# Tuning a nanobody against an XRE family regulator

The target was an XRE family transcriptional regulator from Actinomycetes, possibly a single domain of it. Its site was mostly helical: a largely hydrophobic helix with charged residues near its ends, a neighboring tryptophan-bearing loop, and an arginine-rich patch.

Target sequence: MADASPEYLSIYGTLFLAGAVAAARDEDRAAVRAYLEEADESARRLGGDANHLWTAFGPTNVAIHRVTTAMDLGDVQVAIDLGPQLDTSALPTERRVRHAMETARALSAWNRTDEALSTLLDAERIAPEQVRHHALSRRFVQTWMRRGRRKPSFELAGLAQRVHVTASPL

Starting nanobody: EVQLVESGGGLVQPGGSLRLSCAASDYTINFNIMGWYRQAPGKGREFVAAITRGGKPIYADSVKGRFTISRDNSKNTVYLQMNSLRAEDTAVYYCAAIDTSGGFSEYWGQGTQVTVSS

Backbone model:
């Protein structure tokens, strides 16, 4: 890897991110850590976010995969420590939205409902159709409506209508 | 759902050859990267080789010069020609296909056994 081109570094790093996701699914924490380190080294040598060979690989993509694998391993604290702080503006819209939804999932699991809602609303502004038609968005709204014993906030009620969640009898 | 179907594994003597293939079931997805990983008993999953949609191959050092990866984009199929096989090549070989357009989606096969033994 010593004199690898940006294209090589991007493909190499992408392969290790895919490996990290697979390792997380297998609950192999040591492999997740090792693969993320390989991808991180490749991203450091690349020197920044890029889109060589349509990979959209770089330090930001490594960071969102740290969040994804943390959630897959059940390490919700790690995901909420990392996810909200990431600036994903350099990534393709679909990845930005997927990361925001993972962050909202982590925040919701930690019962930080207002922050989770704010995160999902920000994602909706970026890609309304992706958020509104996503099954996870409907589940978030159903969960958050159930947690509240009072009338939902204006923002939650509006989102509920946009994702076609009707009030459940309680 | 995308399914990856591997074939071509088996038992072979040292110095022999095998050709693996892997076909993706969904022809509408343009995978940026298709490739192979392997897992020997007691070891983690090891990268073997990958090839881009444009045909640019990448190899692990351990297989460089012995293995050749190729792909047929019209069939969404990747091939791994394995020559000069050694005992340390014994592993389950997993096909991978990665779509990085917009999102990040990875798909894995169930694996095919390659055994290099006298």
């Amino acid at each position: 890897m010593a004199d690898a081109s940006p294209e090589y570094l991007s493909i190499y790093g992408t392969l290790f991110l895919a490996g990290a996701v697979a390792a997380a699914r297998d609950e192999d924490r040591a492999a997740v850590r090792a693969y993320l380190e390989e991808a991180d080294e490749s991203a450091r040598r690349l020197g920044g976010d890029a889109n060589h060979l349509w990979t959209a690989f770089g330090p930001t993509n490594v960071a969102i995969h740290r969040v994804t694998t943390a959630m897959d391993l059940g390490d919700v604290q790690v995901a909420i420590d990392l996810g909200p702080q990431l600036d994903t503006s350099a990534l393709p819209t679909e990845r930005r939205v997927r990361h925001a939804m993972e962050t909202a999932r982590a925040l919701s699991a930690w019962n930080r409902t207002d922050e989770a809602l704010s995160t999902l609303l920000d994602a909706e502004r970026i890609a309304p159709e992706q958020v509104r038609h996503h099954a996870l968005s409907r589940r978030f709204v159903q969960t958050w409506m159930r947690r509240g014993r009072r009338k939902p906030s204006f923002e939650l009620a509006g989102l509920a209508q946009r994702v076609h969640v009707t009030a459940s009898p309680l | 759902e995308v399914q990856l179907v591997e074939s071509g594994g088996g038992l072979v003597q040292p110095g022999g050859s095998l050709r693996l293939s892997c076909a993706a079931s969904d022809y509408t997805i343009n995978f940026n990267i298709m490739g192979w990983y392997r897992q020997a008993p007691g070891k983690g999953r090891e990268f073997v080789a990958a090839i881009t949609r444009g045909g640019k191959p990448i190899y692990a050092d351990s297989v460089k010069g012995r293995f050749t990866i190729s792909r047929d984009n019209s069939k969404n199929t990747v091939y791994l020609q394995m020559n000069s096989l050694r005992a340390e090549d014994t592993a389950v070989y997993y096909c991978a296909a990665i779509d990085t357009s917009g999102g990040f989606s990875e798909y894995w096969g169930q694996g095919t056994q390659v055994t290099v033994s006298s």

All structures here were predicted, and each verdict on binding was computed from those models rather than measured. Numbering is sequential along each chain and follows no antibody scheme.

At the start, the binder's I33, A50, T52, I58 and I98, helped by framework residues, covered the target helix around I11, L15 and A18. Binder N32 and T100 held the target's W54 loop, and the rest of CDR3 reached target R95, R98 and R25. Every edit was to the binder, and each mutant was built on and compared with the current lead, initially the starting nanobody.

## The CDR3 aromatic and the CDR2 edge

N32T with F104Y reduced predicted binding. Binder N32 had hydrogen-bonded to the backbone of target L53 and W54, whereas threonine only grazed L53. In CDR3, tyrosine traded target A18 for N61, and binder E106 lost its salt bridge to target R25. Either edit could have been responsible.

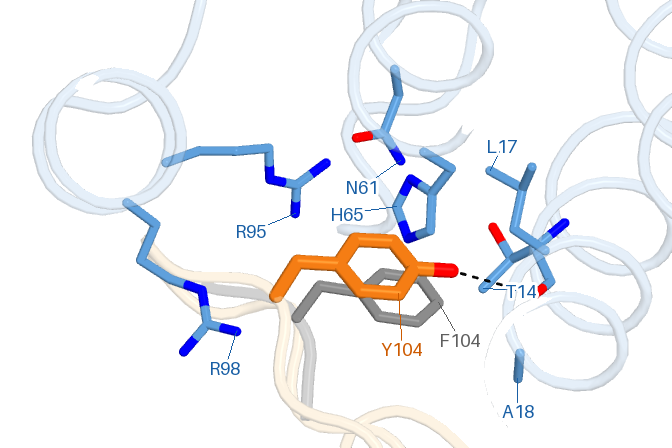
F104Y near target T14, N61, H65 and R95, with the old side chain gray, the new one orange and target residues blue. These views use one predicted model apiece and draw its polar contacts as dashes; a bond that most other predictions lack is treated as absent in the text.

I58F with S101F improved predicted binding. In CDR2, the larger ring kept target Y8 and I11 and added Y12, while CDR3's F101 lay against target W54, which serine had scarcely reached. Binder K56 also gained a salt bridge to target E7, and the binder's Y59 backbone bonded to target Y12. Added aromatic packing plausibly helped, and both edits entered the current lead.

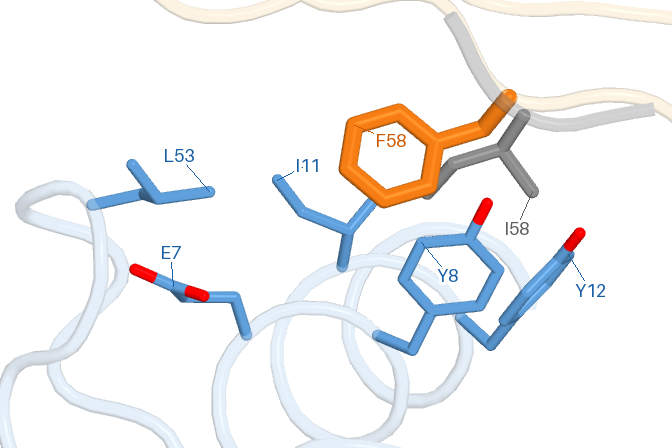
I58F beside target Y8, I11 and Y12.

F58V with E106D was predicted to be strongly deleterious. No reliable binding mode emerged, leaving the new contacts unknown. Aspartate keeps the charge of binder E106 but is one carbon shorter, so it may have struggled to reach target V21 and R25.

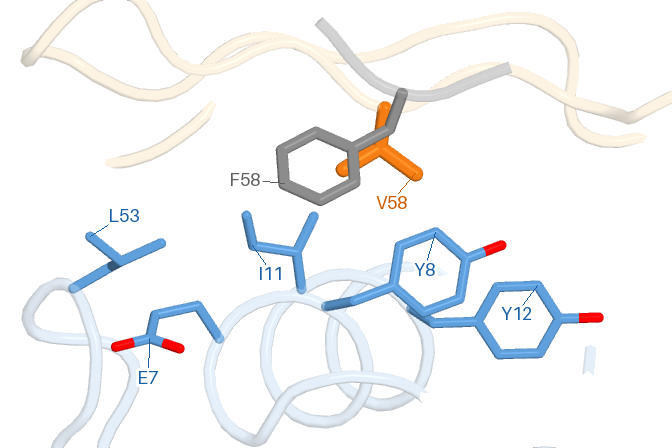
F58V with target Y8, I11 and Y12.

Pairing F58V with G102D made the modelled interaction weaker. Valine retained target Y8 and I11 but not Y12, and the new CDR3 aspartate brushed target E94, a like charge. This milder loss hinted that E106D had contributed to the previous one, although F58V was not tested alone.

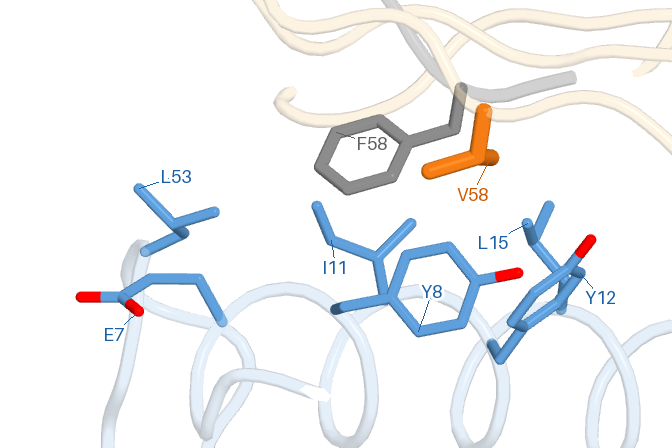
F58V among target Y8, I11, Y12 and L15.

## The central helix and the tryptophan loop

For I33M with I98L, predicted binding was much weaker. In the current lead, CDR1's I33 rested on target I11 and T14, and CDR3's I98 on target T14 and A18. The mutant could not be placed with confidence. Since both replacements were hydrophobic, side-chain shape probably mattered against this helix.

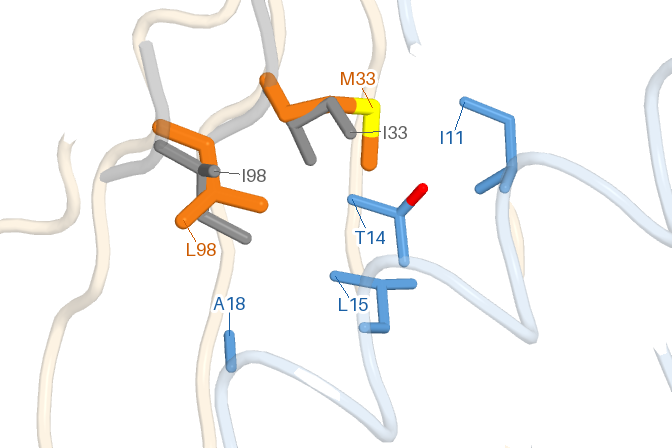
I33M and I98L facing target I11, T14, L15 and A18.

I98K with S105G was computed to be highly unfavorable, again without a dependable complex. Lysine would have brought a charge to the snug contact with target T14 and A18. Binder S105 had only skimmed target R98, though glycine there might have loosened CDR3.

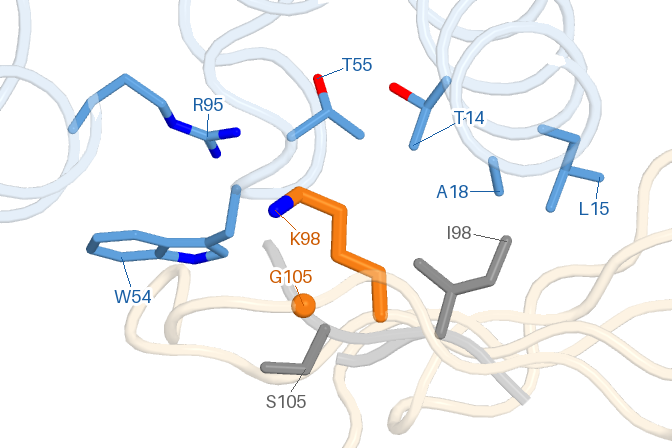
I98K and S105G near target T14, A18 and R95.

I33F with T100V sharply reduced predicted binding and left the binder's placement uncertain. Binder T100 had hydrogen-bonded to the backbone of target W54, and valine, though similar in shape, lacks the necessary hydroxyl. Phenylalanine may also have crowded target I11 and T14.

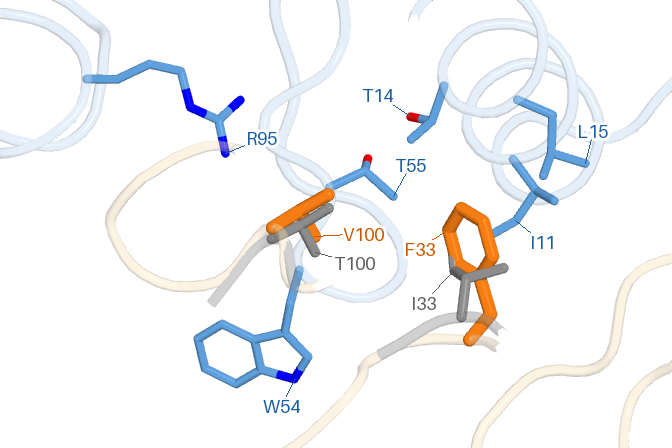
T100V and I33F with target I11, T14, W54 and T55.

The modelled interaction also became far weaker with Y59D and T100I. Binder position 59 kept its backbone bond to target Y12. Isoleucine packed against target W54 and T55 but lost threonine's hydrogen bond, and bonds from binder N32 to target L53 and from binder G103 to target E94 and R95 disappeared. This suggested that the threonine helped seat the surrounding loops.

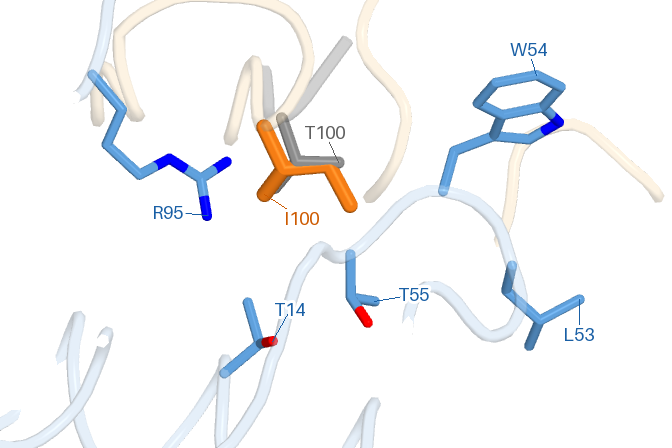
T100I beside target L53, W54 and T55.

## CDR3 and its polar partners

G102W with G103Y was predicted to be deleterious. Tryptophan leaned on target E94, and tyrosine contacted target R98 and hydrogen-bonded to Q130. However, the backbone bonds from binder G103 to target E94 and R95 were gone. Glycine probably allowed a close approach that was worth more than the added bulk.

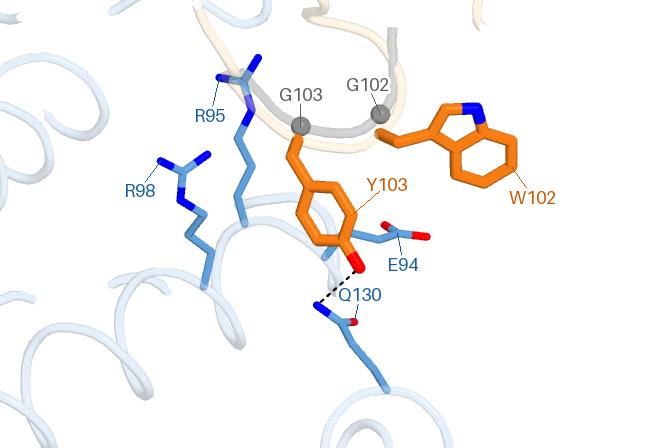
G103Y and G102W near target E94, R95, R98 and Q130.

Predicted binding fell with F104L and E106S. Leucine stayed against target R95 and R98 but lacked the ring's contacts with T14 and H65. Serine met target A18, giving up the packing with V21 and the R25 salt bridge. Framework contacts shifted too, so the cost could not be assigned to one edit.

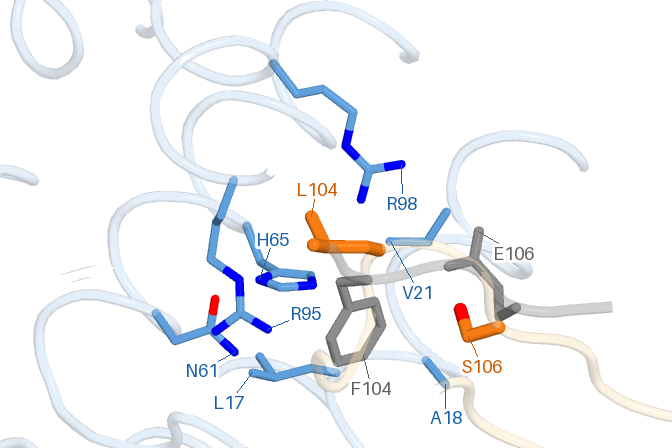
F104L and E106S among target A18, V21, H65 and R95.

N32S with T100D greatly weakened predicted binding, and no trustworthy arrangement was found. Both original side chains had bonded to the target's backbone, at L53 and W54 respectively. Serine may have been too short, while aspartate would have replaced a hydrogen-bond donor with a charge that is costly to bury.

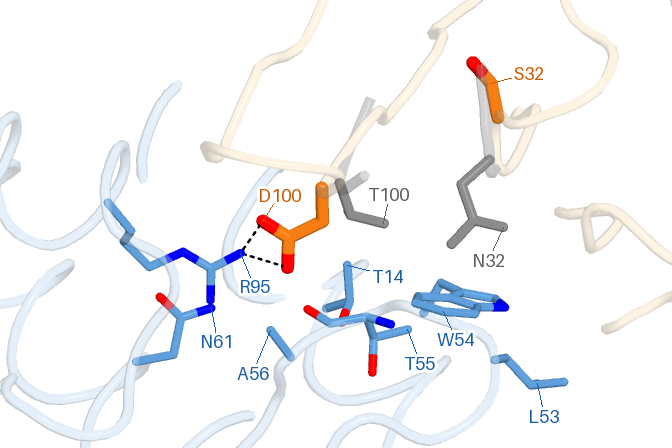
T100D and N32S around target L53, W54 and T55.

## CDR2 and the start of the helix

A50G with K56N was computed to be favorable. Glycine gave up most of alanine's contact with target L15, and asparagine dropped the salt bridge to target E7. Elsewhere, binder I33, Y37 and R45 gained packing with target L15, Y35 and A22 respectively, while some contacts with target Y12 and T14 faded. The binder may have settled differently, but the contacts did not clearly explain the gain. Both edits were carried forward.

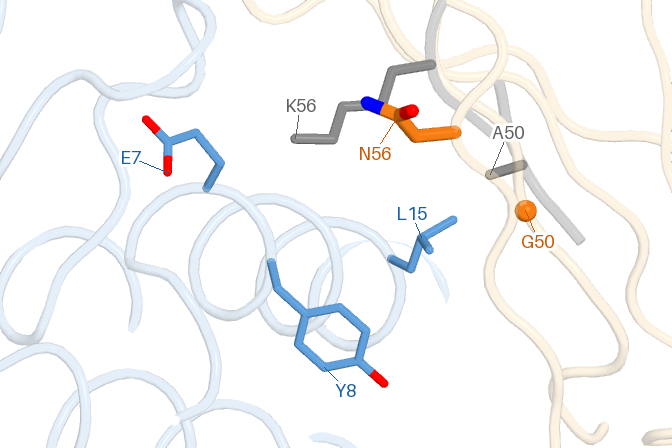
A50G and K56N with target E7, Y8 and L15.

N56L with F58V made predicted binding stronger, and this mutant became the current lead. Leucine packed against target E7, where asparagine had made no lasting contact. Valine covered target Y8, I11 and L15, as the ring had, and added Y12. Binder G103 also regained its backbone bond to target E94. F58V had appeared in two unfavorable mutants, so its effect either depended on its neighbors or had been masked by its partner edits.

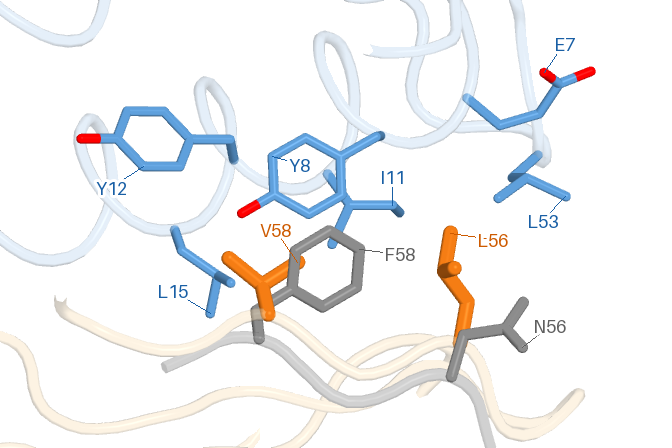
F58V and N56L against target E7, Y8, I11, Y12 and L15.

## The CDR3 tip and the arginine patch

G50L with G103W was predicted to be severely deleterious, yielding no credible complex. Leucine may have overfilled the space beside target L15, where alanine and glycine had both fitted. Tryptophan may have disrupted the binder's backbone bonds to target E94 and R95.

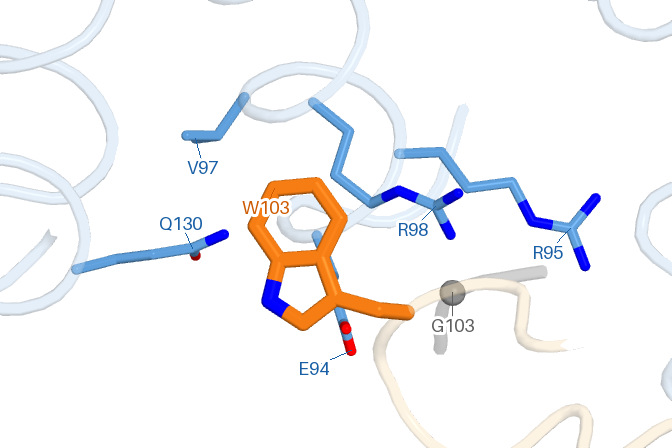
G103W, with the mutant laid onto the earlier design's pose, near target E94, R95, R98 and Q130.

With G103K and F104R, the modelled interaction got weaker. Lysine lost the backbone bonds to target E94 and R95 and merely grazed R98. Arginine found no stable partner, whereas binder F104 had nestled among target T14, L17, A18, H65 and R95. Repulsion from the target's arginines was a plausible factor.

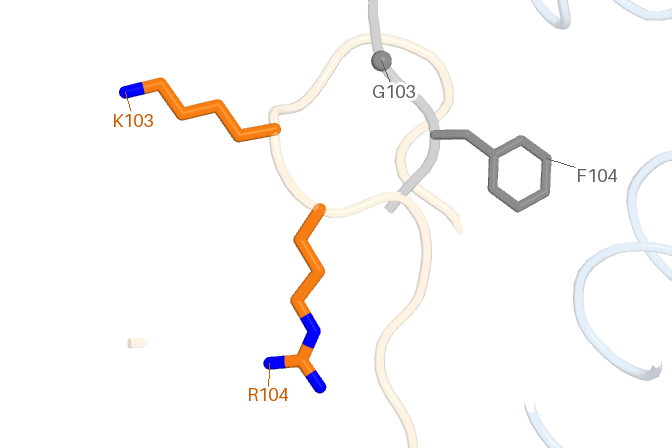
F104R and G103K, with the old binder laid onto the new pose.

V58I with F104I reduced predicted binding. Binder I58 touched the same residues as valine, although nearby L56 left target E7. Binder I104 kept the backbone bond to target R98 but none of the ring's packing, making that edit the likelier cause.

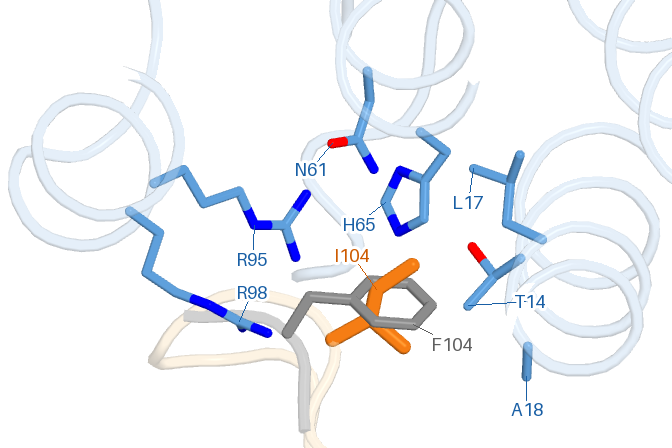
F104I among target T14, L17, A18, H65 and R95.

G102S with F104I was computed to be unfavorable. Serine lost glycine's backbone bond to target R95, and isoleucine packed only against that arginine. Binder G103 also lost its backbone bonds, and binder E106 its salt bridge to target R25, suggesting that the CDR3 tip fitted as a unit.

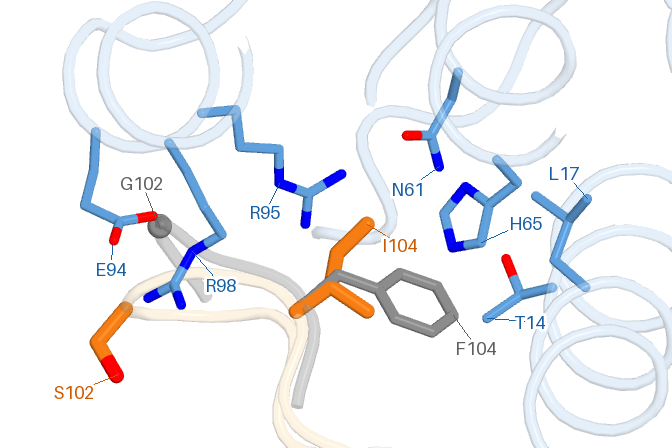
F104I and G102S near target H65, E94, R95 and R98.

## The whole interface

The best design came from the N56L and F58V mutant. It differed from the start by A50G, K56L, I58V and S101F, with far stronger predicted binding and a confidently modelled interface.

Final sequence: EVQLVESGGGLVQPGGSLRLSCAASDYTINFNIMGWYRQAPGKGREFVAGITRGGLPVYADSVKGRFTISRDNSKNTVYLQMNSLRAEDTAVYYCAAIDTFGGFSEYWGQGTQVTVSS

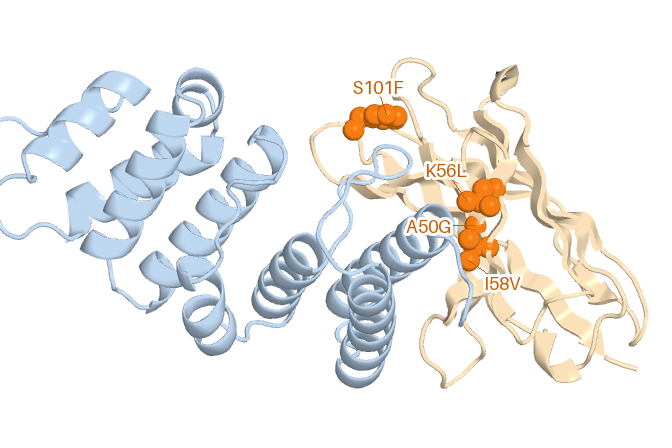
The final complex, with the target pale blue, the binder pale orange and side chains that differ from the start as orange spheres.

Because edits came in pairs, preferences at single positions remained inferences. Along the target helix, the predictions favored isoleucines at binder positions 33 and 98, a small residue at 50, and hydrophobic side chains at 56 and 58, supported by the unedited framework residues Y37, R45, F47 and W108. At the target's W54 loop, they favored hydrogen-bond donors, binder N32 and T100, beside an aromatic at 101. Near the target's arginines, they favored binder glycines at 102 and 103, phenylalanine at 104, and a glutamate at 106 long enough to reach target R25.

The changes to avoid, according to the models, were bulk or charge at the CDR3 glycines, loss of the binder's T100 hydroxyl, replacement of its F104, and reshaping of the isoleucines that met the helix.